Scientist: What is the target?

Colleague: A YCII-related domain-containing protein from Alcanivoracaceae, possibly just one domain of it. The site spans helices and neighbouring strands and loops, mixing hydrophobic and charged side chains.

Scientist: The target sequence is: MKYLCLVYIDEQRLAALPRQALDRLAADSAAYDSALQQRHCVLDARCLRSAQLATTVRPGHPDANVPLITDGPYADTSEQLSGYMLIEAGDLDQAIRIAAQIPAGALGCVEIRPLGP

The starting binder, a nanobody numbered sequentially along its chain, is: QVQLQESGGGLVQAGGSLKLSCTASGLRDNVESMGWFRQIARKKREFVASIEISSGTTNYLDSVKGRFIISRDDAKNTLYLQMNSLKPEDTAVYYCAAEVLIFSGSFGFHPLYWGQGTQVTVSS

Predicted starting complex, target first:
Amino acid sequence: MKYLCLVYIDEQRLAALPRQALDRLAADSAAYDSALQQRHCVLDARCLRSAQLATTVRPGHPDANVPLITDGPYADTSEQLSGYMLIEAGDLDQAIRIAAQIPAGALGCVEIRPLGP
Amino acid sequence: QVQLQESGGGLVQAGGSLKLSCTASGLRDNVESMGWFRQIARKKREFVASIEISSGTTNYLDSVKGRFIISRDDAKNTLYLQMNSLKPEDTAVYYCAAEVLIFSGSFGFHPLYWGQGTQVTVSS
Repeated sequence: MKYLCLVYIDEQRLAALPRQALDRLAADSAAYDSALQQRHCVLDARCLRSAQLATTVRPGHPDANVPLITDGPYADTSEQLSGYMLIEAGDLDQAIRIAAQIPAGALGCVEIRPLGP
Repeated sequence: QVQLQESGGGLVQAGGSLKLSCTASGLRDNVESMGWFRQIARKKREFVASIEISSGTTNYLDSVKGRFIISRDDAKNTLYLQMNSLKPEDTAVYYCAAEVLIFSGSFGFHPLYWGQGTQVTVSS
């Protein structure tokens, strides 16, 4: 079954980390990325740039409206979408084990969504 | 430790110009972009302009296109925002920001660092 792992990070917490903690987080992330590549369970994955660089578009009605375009992410929350990973897993328990080991997840959370047919 | 310091804000009449400066220290070699945001009281910070370090590509908020010019002086490690044809709705605290690439893999992260802000007030 395919699951989309959505990684949410508190960007203020990330930016506040001292240099040594940032370097350790980077090393742990690189090691886990390599481990997952060896398992061939990752179908697609990308990190996202800061949510502060996002643009939110609300499409208008075709007849009369222009779209509403606003700066920033859709949600006004401390934890913002910062990356995704599409995985193949046998079940949700396996997807949870994969998501729980994402090192940056400690700065926020990982939301697991099963893909639709 | 990344430190960003803005200067050049102040009071100006509508139609006037200001040039903002941002000096940076403690930046790593892997700065991905720099930019300007602004905040009107009780509102979210809004994007104003950015420059990608490697390509030089600039981006602007639609309402400032043609009036504001972002630029960078690598020798002085300084970011600028030339603000022309100023309007009262441009009144805000302007923040310098730098995006640093720490790790680019599948679980990469790009912390965005902020300055303290400089006030720009445009009177009608």

What kind of evidence is there?

Colleague: Every structure and effect here comes from computational prediction, not measurement. Each variant is compared with the reference, the best design so far.

Scientist: The binder's Tyr113, in CDR3, rests on target Ala15. How would binding shift with tyrosine 113 to alanine?

Colleague: It is predicted to weaken. Alanine keeps no steady contact, probably because it is too short to reach.

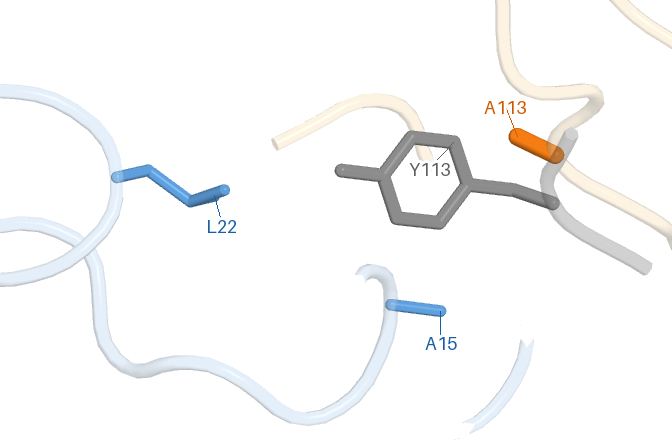
Tyrosine 113 to alanine near target Ala15 and Leu22, with the old side chain gray, the new one orange and target residues blue. Each close-up shows one of several predicted models, with close polar atoms joined by dashes; the discussion ignores those that don't recur across predictions.

Scientist: In CDR3, Ser106 hydrogen-bonds to target Asp33, and Phe107 lies against target Tyr32, Asp33, Leu36, Met85 and Ile102. Would a variant with serine 106 to lysine and phenylalanine 107 to lysine outcompete the reference?

Colleague: No, it is predicted to lose badly, with no reliable pose. Putting a charge in that largely hydrophobic pocket may be costly, though the substitutions cannot be separated.

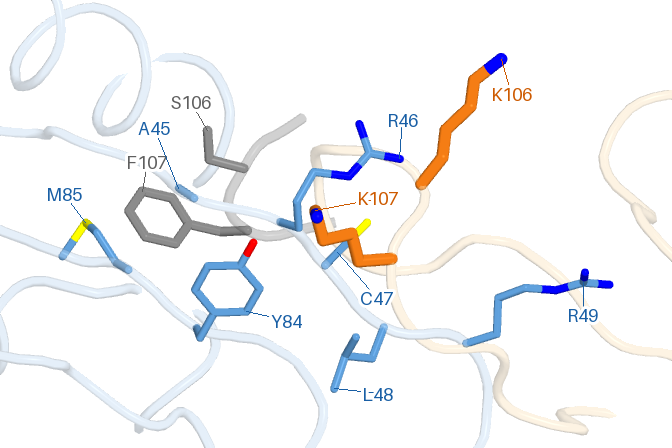
Lysines 106 and 107, laid onto the earlier pose, with target Ala45 to Arg49, Tyr84 and Met85.

Scientist: The binder's Gly105 grazes target Asp33 and Cys47. Does glycine 105 to serine, with tyrosine 113 to isoleucine, weaken or strengthen association?

Colleague: It weakens it greatly, in the prediction. Both positions keep their contacts, while elsewhere some form and others vanish, including Ser106's backbone hydrogen bond to target Asp33. The contacts leave the size of the loss unexplained.

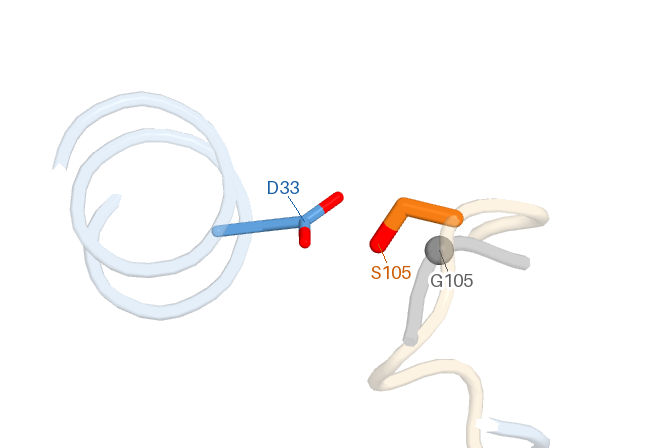
Glycine 105 to serine beside target Asp33.

Scientist: The binder's Phe103 covers target Ala26, Ser29 and Ala30, and Pro111 touches target Leu14 and Ala15. How does predicted affinity change with phenylalanine 103 to tyrosine, serine 106 to proline, phenylalanine 107 to isoleucine and proline 111 to methionine?

Colleague: It falls. Tyr103 adds a hydrogen bond to target Asp33 and Met111 reaches target Leu22. But Pro106 cannot donate serine's hydrogen bonds, and Ile107 misses target Leu36, Met85 and Ile102. Those losses may outweigh the gains.

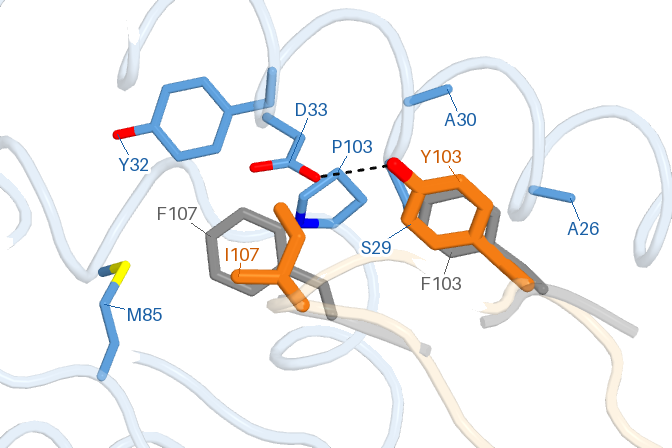
Phenylalanine 107 to isoleucine and phenylalanine 103 to tyrosine, with target Ala26, Ser29, Ala30, Tyr32, Asp33 and Met85.

Scientist: Arg28, in CDR1, forms a salt bridge with target Asp23 and leans on the like-charged target Arg19. Is arginine 28 to glycine an improvement?

Colleague: No, predicted binding is neither better nor worse. Glycine makes no lasting contact, so perhaps the lost attraction and repulsion roughly cancel. The reference stays.

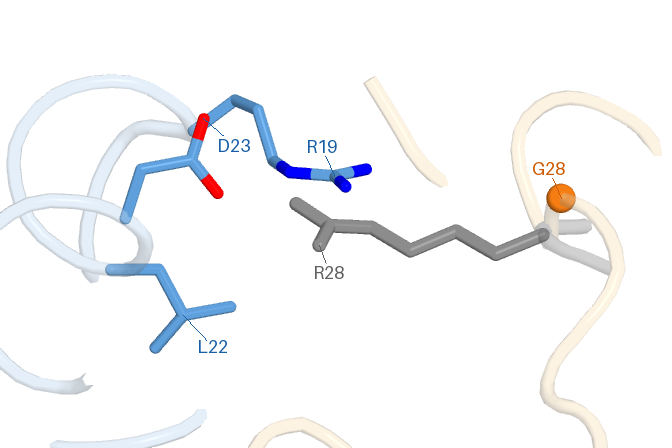
Arginine 28 to glycine near target Arg19, Leu22 and Asp23.

Scientist: In CDR3, Glu99 pairs with target Arg49, and Phe109 touches target Leu14, Leu25 and Ala26. His110 meets target Cys47 and Arg49, and Leu112 meets target Ser50 and Gln52. How would binding shift with glutamate 99 to lysine, phenylalanine 109 to isoleucine, histidine 110 to glutamate and leucine 112 to serine?

Colleague: It would likely weaken sharply, and no dependable pose emerges. Lysine facing target Arg49 could turn attraction into repulsion, but any of the four may contribute.

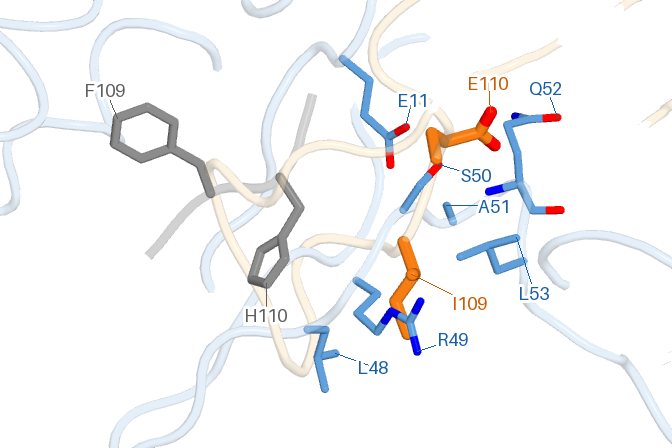
Phenylalanine 109 to isoleucine and histidine 110 to glutamate, laid onto the earlier pose, with target Glu11 and Leu48 to Leu53.

Scientist: Glu52, in CDR2, also forms a salt bridge with target Arg49. Would glutamate 52 to tryptophan, phenylalanine 107 to tyrosine, leucine 112 to proline and tyrosine 113 to tryptophan together beat the reference?

Colleague: No, the variant is predicted to trail far behind, with its placement uncertain. Removing a charge partner and constraining the backbone with proline are both plausible causes.

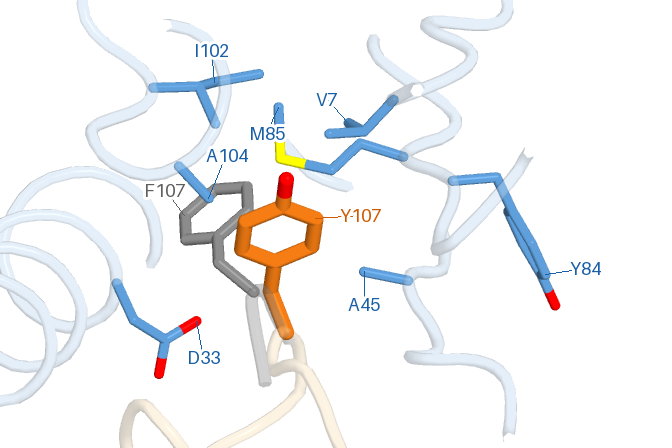
Phenylalanine 107 to tyrosine among target Val7, Asp33, Ala45, Tyr84, Met85, Ile102 and Ala104.

Scientist: The binder's Ile102 brushes target Leu22 and Ala26, and its Gly108 brushes target Cys47. Does isoleucine 102 to leucine, with glycine 108 to valine, weaken or strengthen association?

Colleague: The prediction weakens it greatly. Leu102 settles on target Leu22 and Val108 on target Cys47, but Phe103 loses target Ala30 and Phe109 loses target Leu25. The loop may need glycine's flexibility, though that is not isolated.

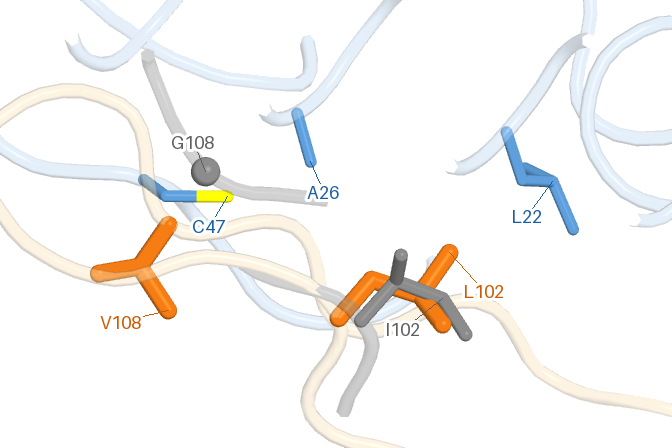
Isoleucine 102 to leucine and glycine 108 to valine, with target Leu22, Ala26 and Cys47.

Scientist: In CDR1, Ser33 hydrogen-bonds to target Arg49. What happens to predicted affinity with arginine 28 to asparagine and serine 33 to phenylalanine?

Colleague: It rises, and this variant becomes the reference. Asn28 only skims target Arg19, Phe33 lies on target Leu53, and Glu99 gains a hydrogen bond to the backbone of target Ser50. The new hydrophobic contact may help, though neither substitution is tested alone.

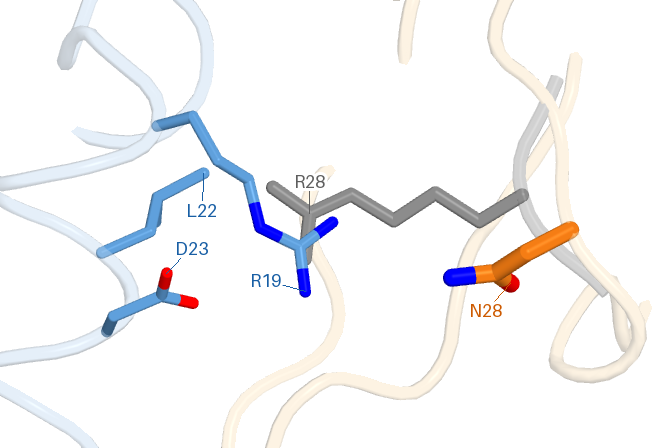
Arginine 28 to asparagine near target Arg19, Leu22 and Asp23.

Scientist: The binder's Glu99 now holds target Arg49 and Ser50, and Phe107 still fills its pocket. Is glutamate 99 to aspartate, with phenylalanine 107 to asparagine, an improvement?

Colleague: No, it is a large predicted regression, without a trustworthy pose. Aspartate keeps the charge but shortens the reach, and asparagine gives up the hydrophobic ring. Either could matter.

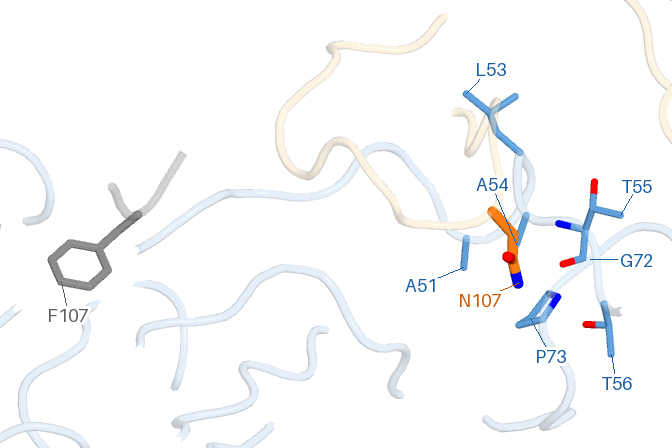
Phenylalanine 107 to asparagine, laid onto the earlier pose, with target Ala51, Leu53 to Thr56, Gly72 and Pro73.

Scientist: The binder's Phe33 sits on target Leu53, and Phe109 on target Leu14, Leu22, Leu25 and Ala26. How would binding shift with phenylalanine 33 to serine and phenylalanine 109 to proline?

Colleague: It would probably weaken. Ser33 regains target Arg49 but leaves Leu53, Pro109 touches only target Ile9 and Leu14, and Glu99 loses its bond to target Ser50. Undoing Phe33 or stiffening the loop could be responsible.

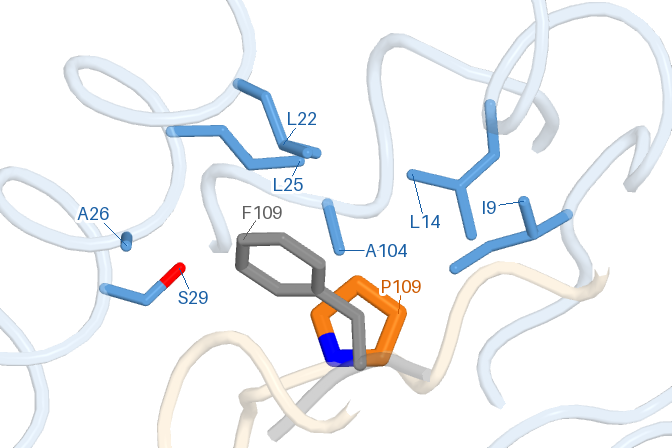
Phenylalanine 109 to proline, with target Ile9, Leu14, Leu22, Leu25, Ala26, Ser29 and Ala104.

Scientist: The binder's Ser106 hydrogen-bonds to target Asp33. Would serine 106 to arginine outcompete the reference?

Colleague: Yes, it is predicted to, and it becomes the reference. Arg106 forms a salt bridge with that aspartate, the likely source of the gain. The loop also resettles, with Phe103 largely leaving the target helix and Ser104 meeting target Ala26. The earlier lysine here came with Lys107, so it says little about charge at 106.

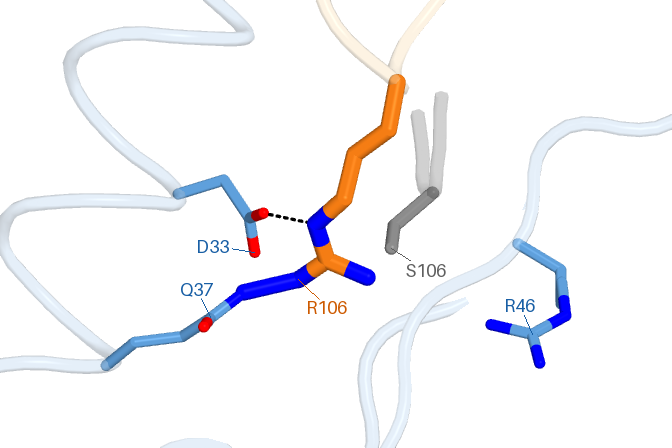
Serine 106 to arginine, with the old binder laid onto the new pose, near target Asp33, Gln37 and Arg46.

Scientist: From those positions, and with Leu112 still on target Ser50 and Gln52, take phenylalanine 103 to arginine, serine 104 to arginine, arginine 106 to leucine and leucine 112 to tyrosine. Is association weaker or stronger?

Colleague: Weaker, by prediction. Arg103 makes little contact, Arg104 lies on target Ala26 and Ala27, and Tyr112 adds target Leu53. Leu106 touches target Asp33, Gln37 and Ala45 but cannot form the salt bridge, a possible reason for the drop.

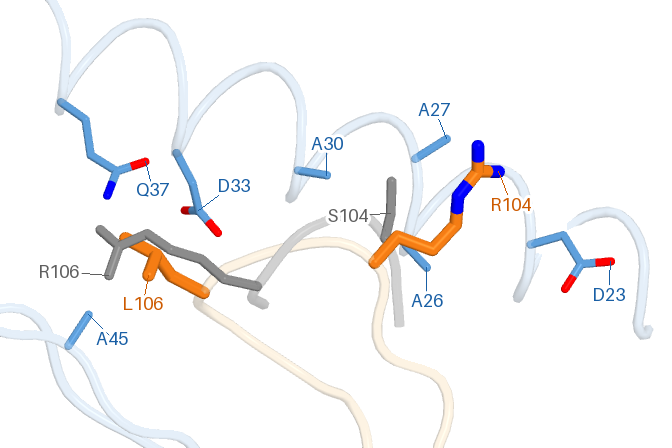
Arginine 106 to leucine and serine 104 to arginine, with the old binder laid onto the new pose, near target Asp23, Ala26, Ala27, Ala30, Asp33, Gln37 and Ala45.

Scientist: In the reference, Asn28 skims target Arg19, Phe103 skims target Ala26, and Phe107 now rests on target Ser29 and Ala30. Describe predicted affinity after asparagine 28 to arginine, phenylalanine 103 to glycine, phenylalanine 107 to tryptophan and leucine 112 to methionine.

Colleague: It rises, and all four carry forward. Trp107 extends to target Asp33, Ala45 and Met85 and hydrogen-bonds to that aspartate, while Met112 adds target Leu53. Arg28 returns to target Arg19, and Gly103 hardly touches anything. Fuller packing may explain the gain, but no single substitution can take credit.

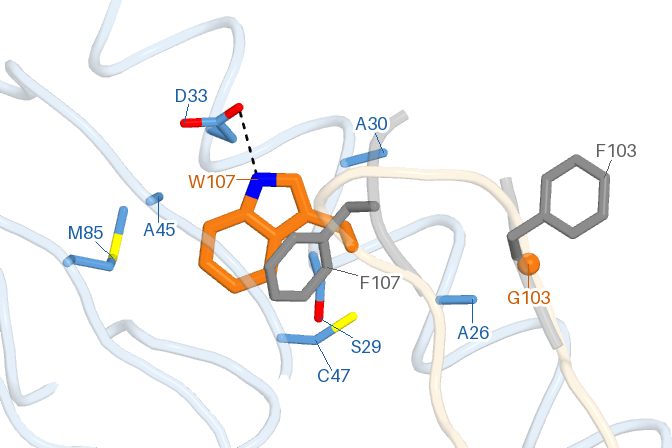
Phenylalanine 107 to tryptophan and phenylalanine 103 to glycine, with target Ala26, Ser29, Ala30, Asp33, Ala45, Cys47 and Met85.

Scientist: The binder's Phe109 now contacts target Ile9, Leu14, Leu25, Ala26, Ser29 and Ala104. Is phenylalanine 109 to tyrosine an improvement?

Colleague: No, predicted binding is about the same, so the reference stays. Tyrosine keeps those contacts and hydrogen-bonds to target Ser29, which may only repay the cost of taking its hydroxyl out of water.

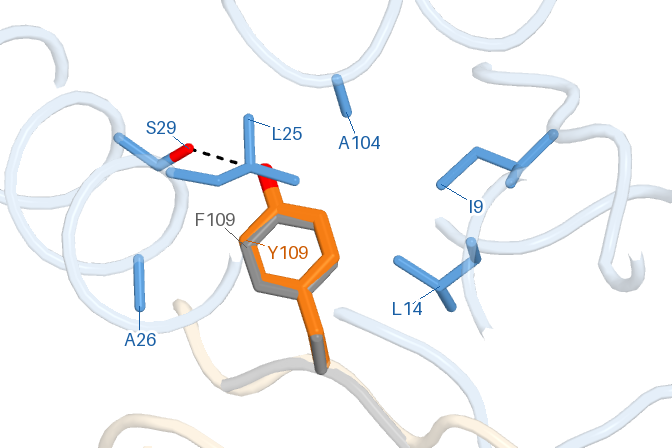
Phenylalanine 109 to tyrosine among target Ile9, Leu14, Leu25, Ala26, Ser29 and Ala104.

Scientist: How would binding shift with phenylalanine 109 to alanine, at that same patch?

Colleague: It would probably not shift, and the reference stands. Alanine only grazes the patch, while Trp107 picks up target Cys47 and Pro111 target Leu22. Those neighbours may compensate, so the ring seems dispensable in this design.

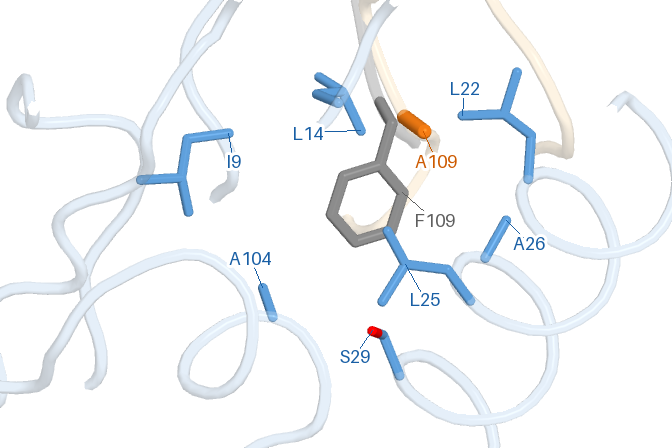
Phenylalanine 109 to alanine, with target Ile9, Leu14, Leu22, Leu25, Ala26, Ser29 and Ala104.

Scientist: Which design is best overall?

Colleague: The current reference, with Phe33, Gly103, Arg106, Trp107 and Met112. It is predicted to bind far better than the start, with a confidently modelled interface. Its sequence is: QVQLQESGGGLVQAGGSLKLSCTASGLRDNVEFMGWFRQIARKKREFVASIEISSGTTNYLDSVKGRFIISRDDAKNTLYLQMNSLKPEDTAVYYCAAEVLIGSGRWGFHPMYWGQGTQVTVSS

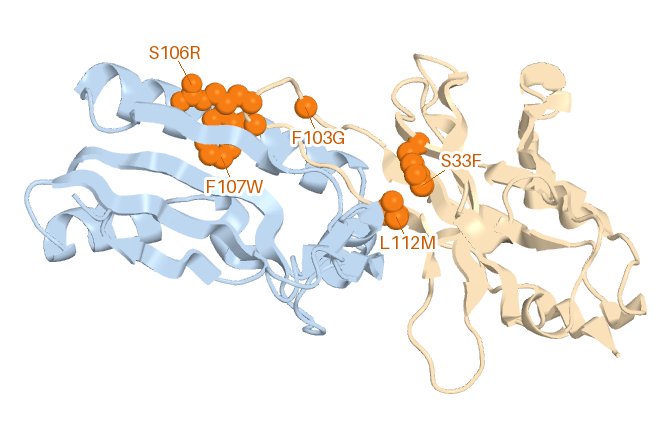
The final complex, with the target pale blue, the binder pale orange and side chains that differ from the start as orange spheres.

Scientist: So what does this target want from a binder?

Colleague: The predictions favor arginine at binder position 106 against target Asp33, and a large aromatic at 107 reaching toward target Met85. They favor glutamates around target Arg49, supplied by positions 32, 52 and 99, hydrophobic side chains at 33 and 112 beside target Leu53, and tyrosine over alanine at 113. Positions 28 and 109 tolerate small residues where tested alone.

They disfavor variants that put lysine or asparagine at 107, alter the glutamates at 52 or 99, or replace the glycines at 105 or 108, although each of those substitutions appears only alongside others.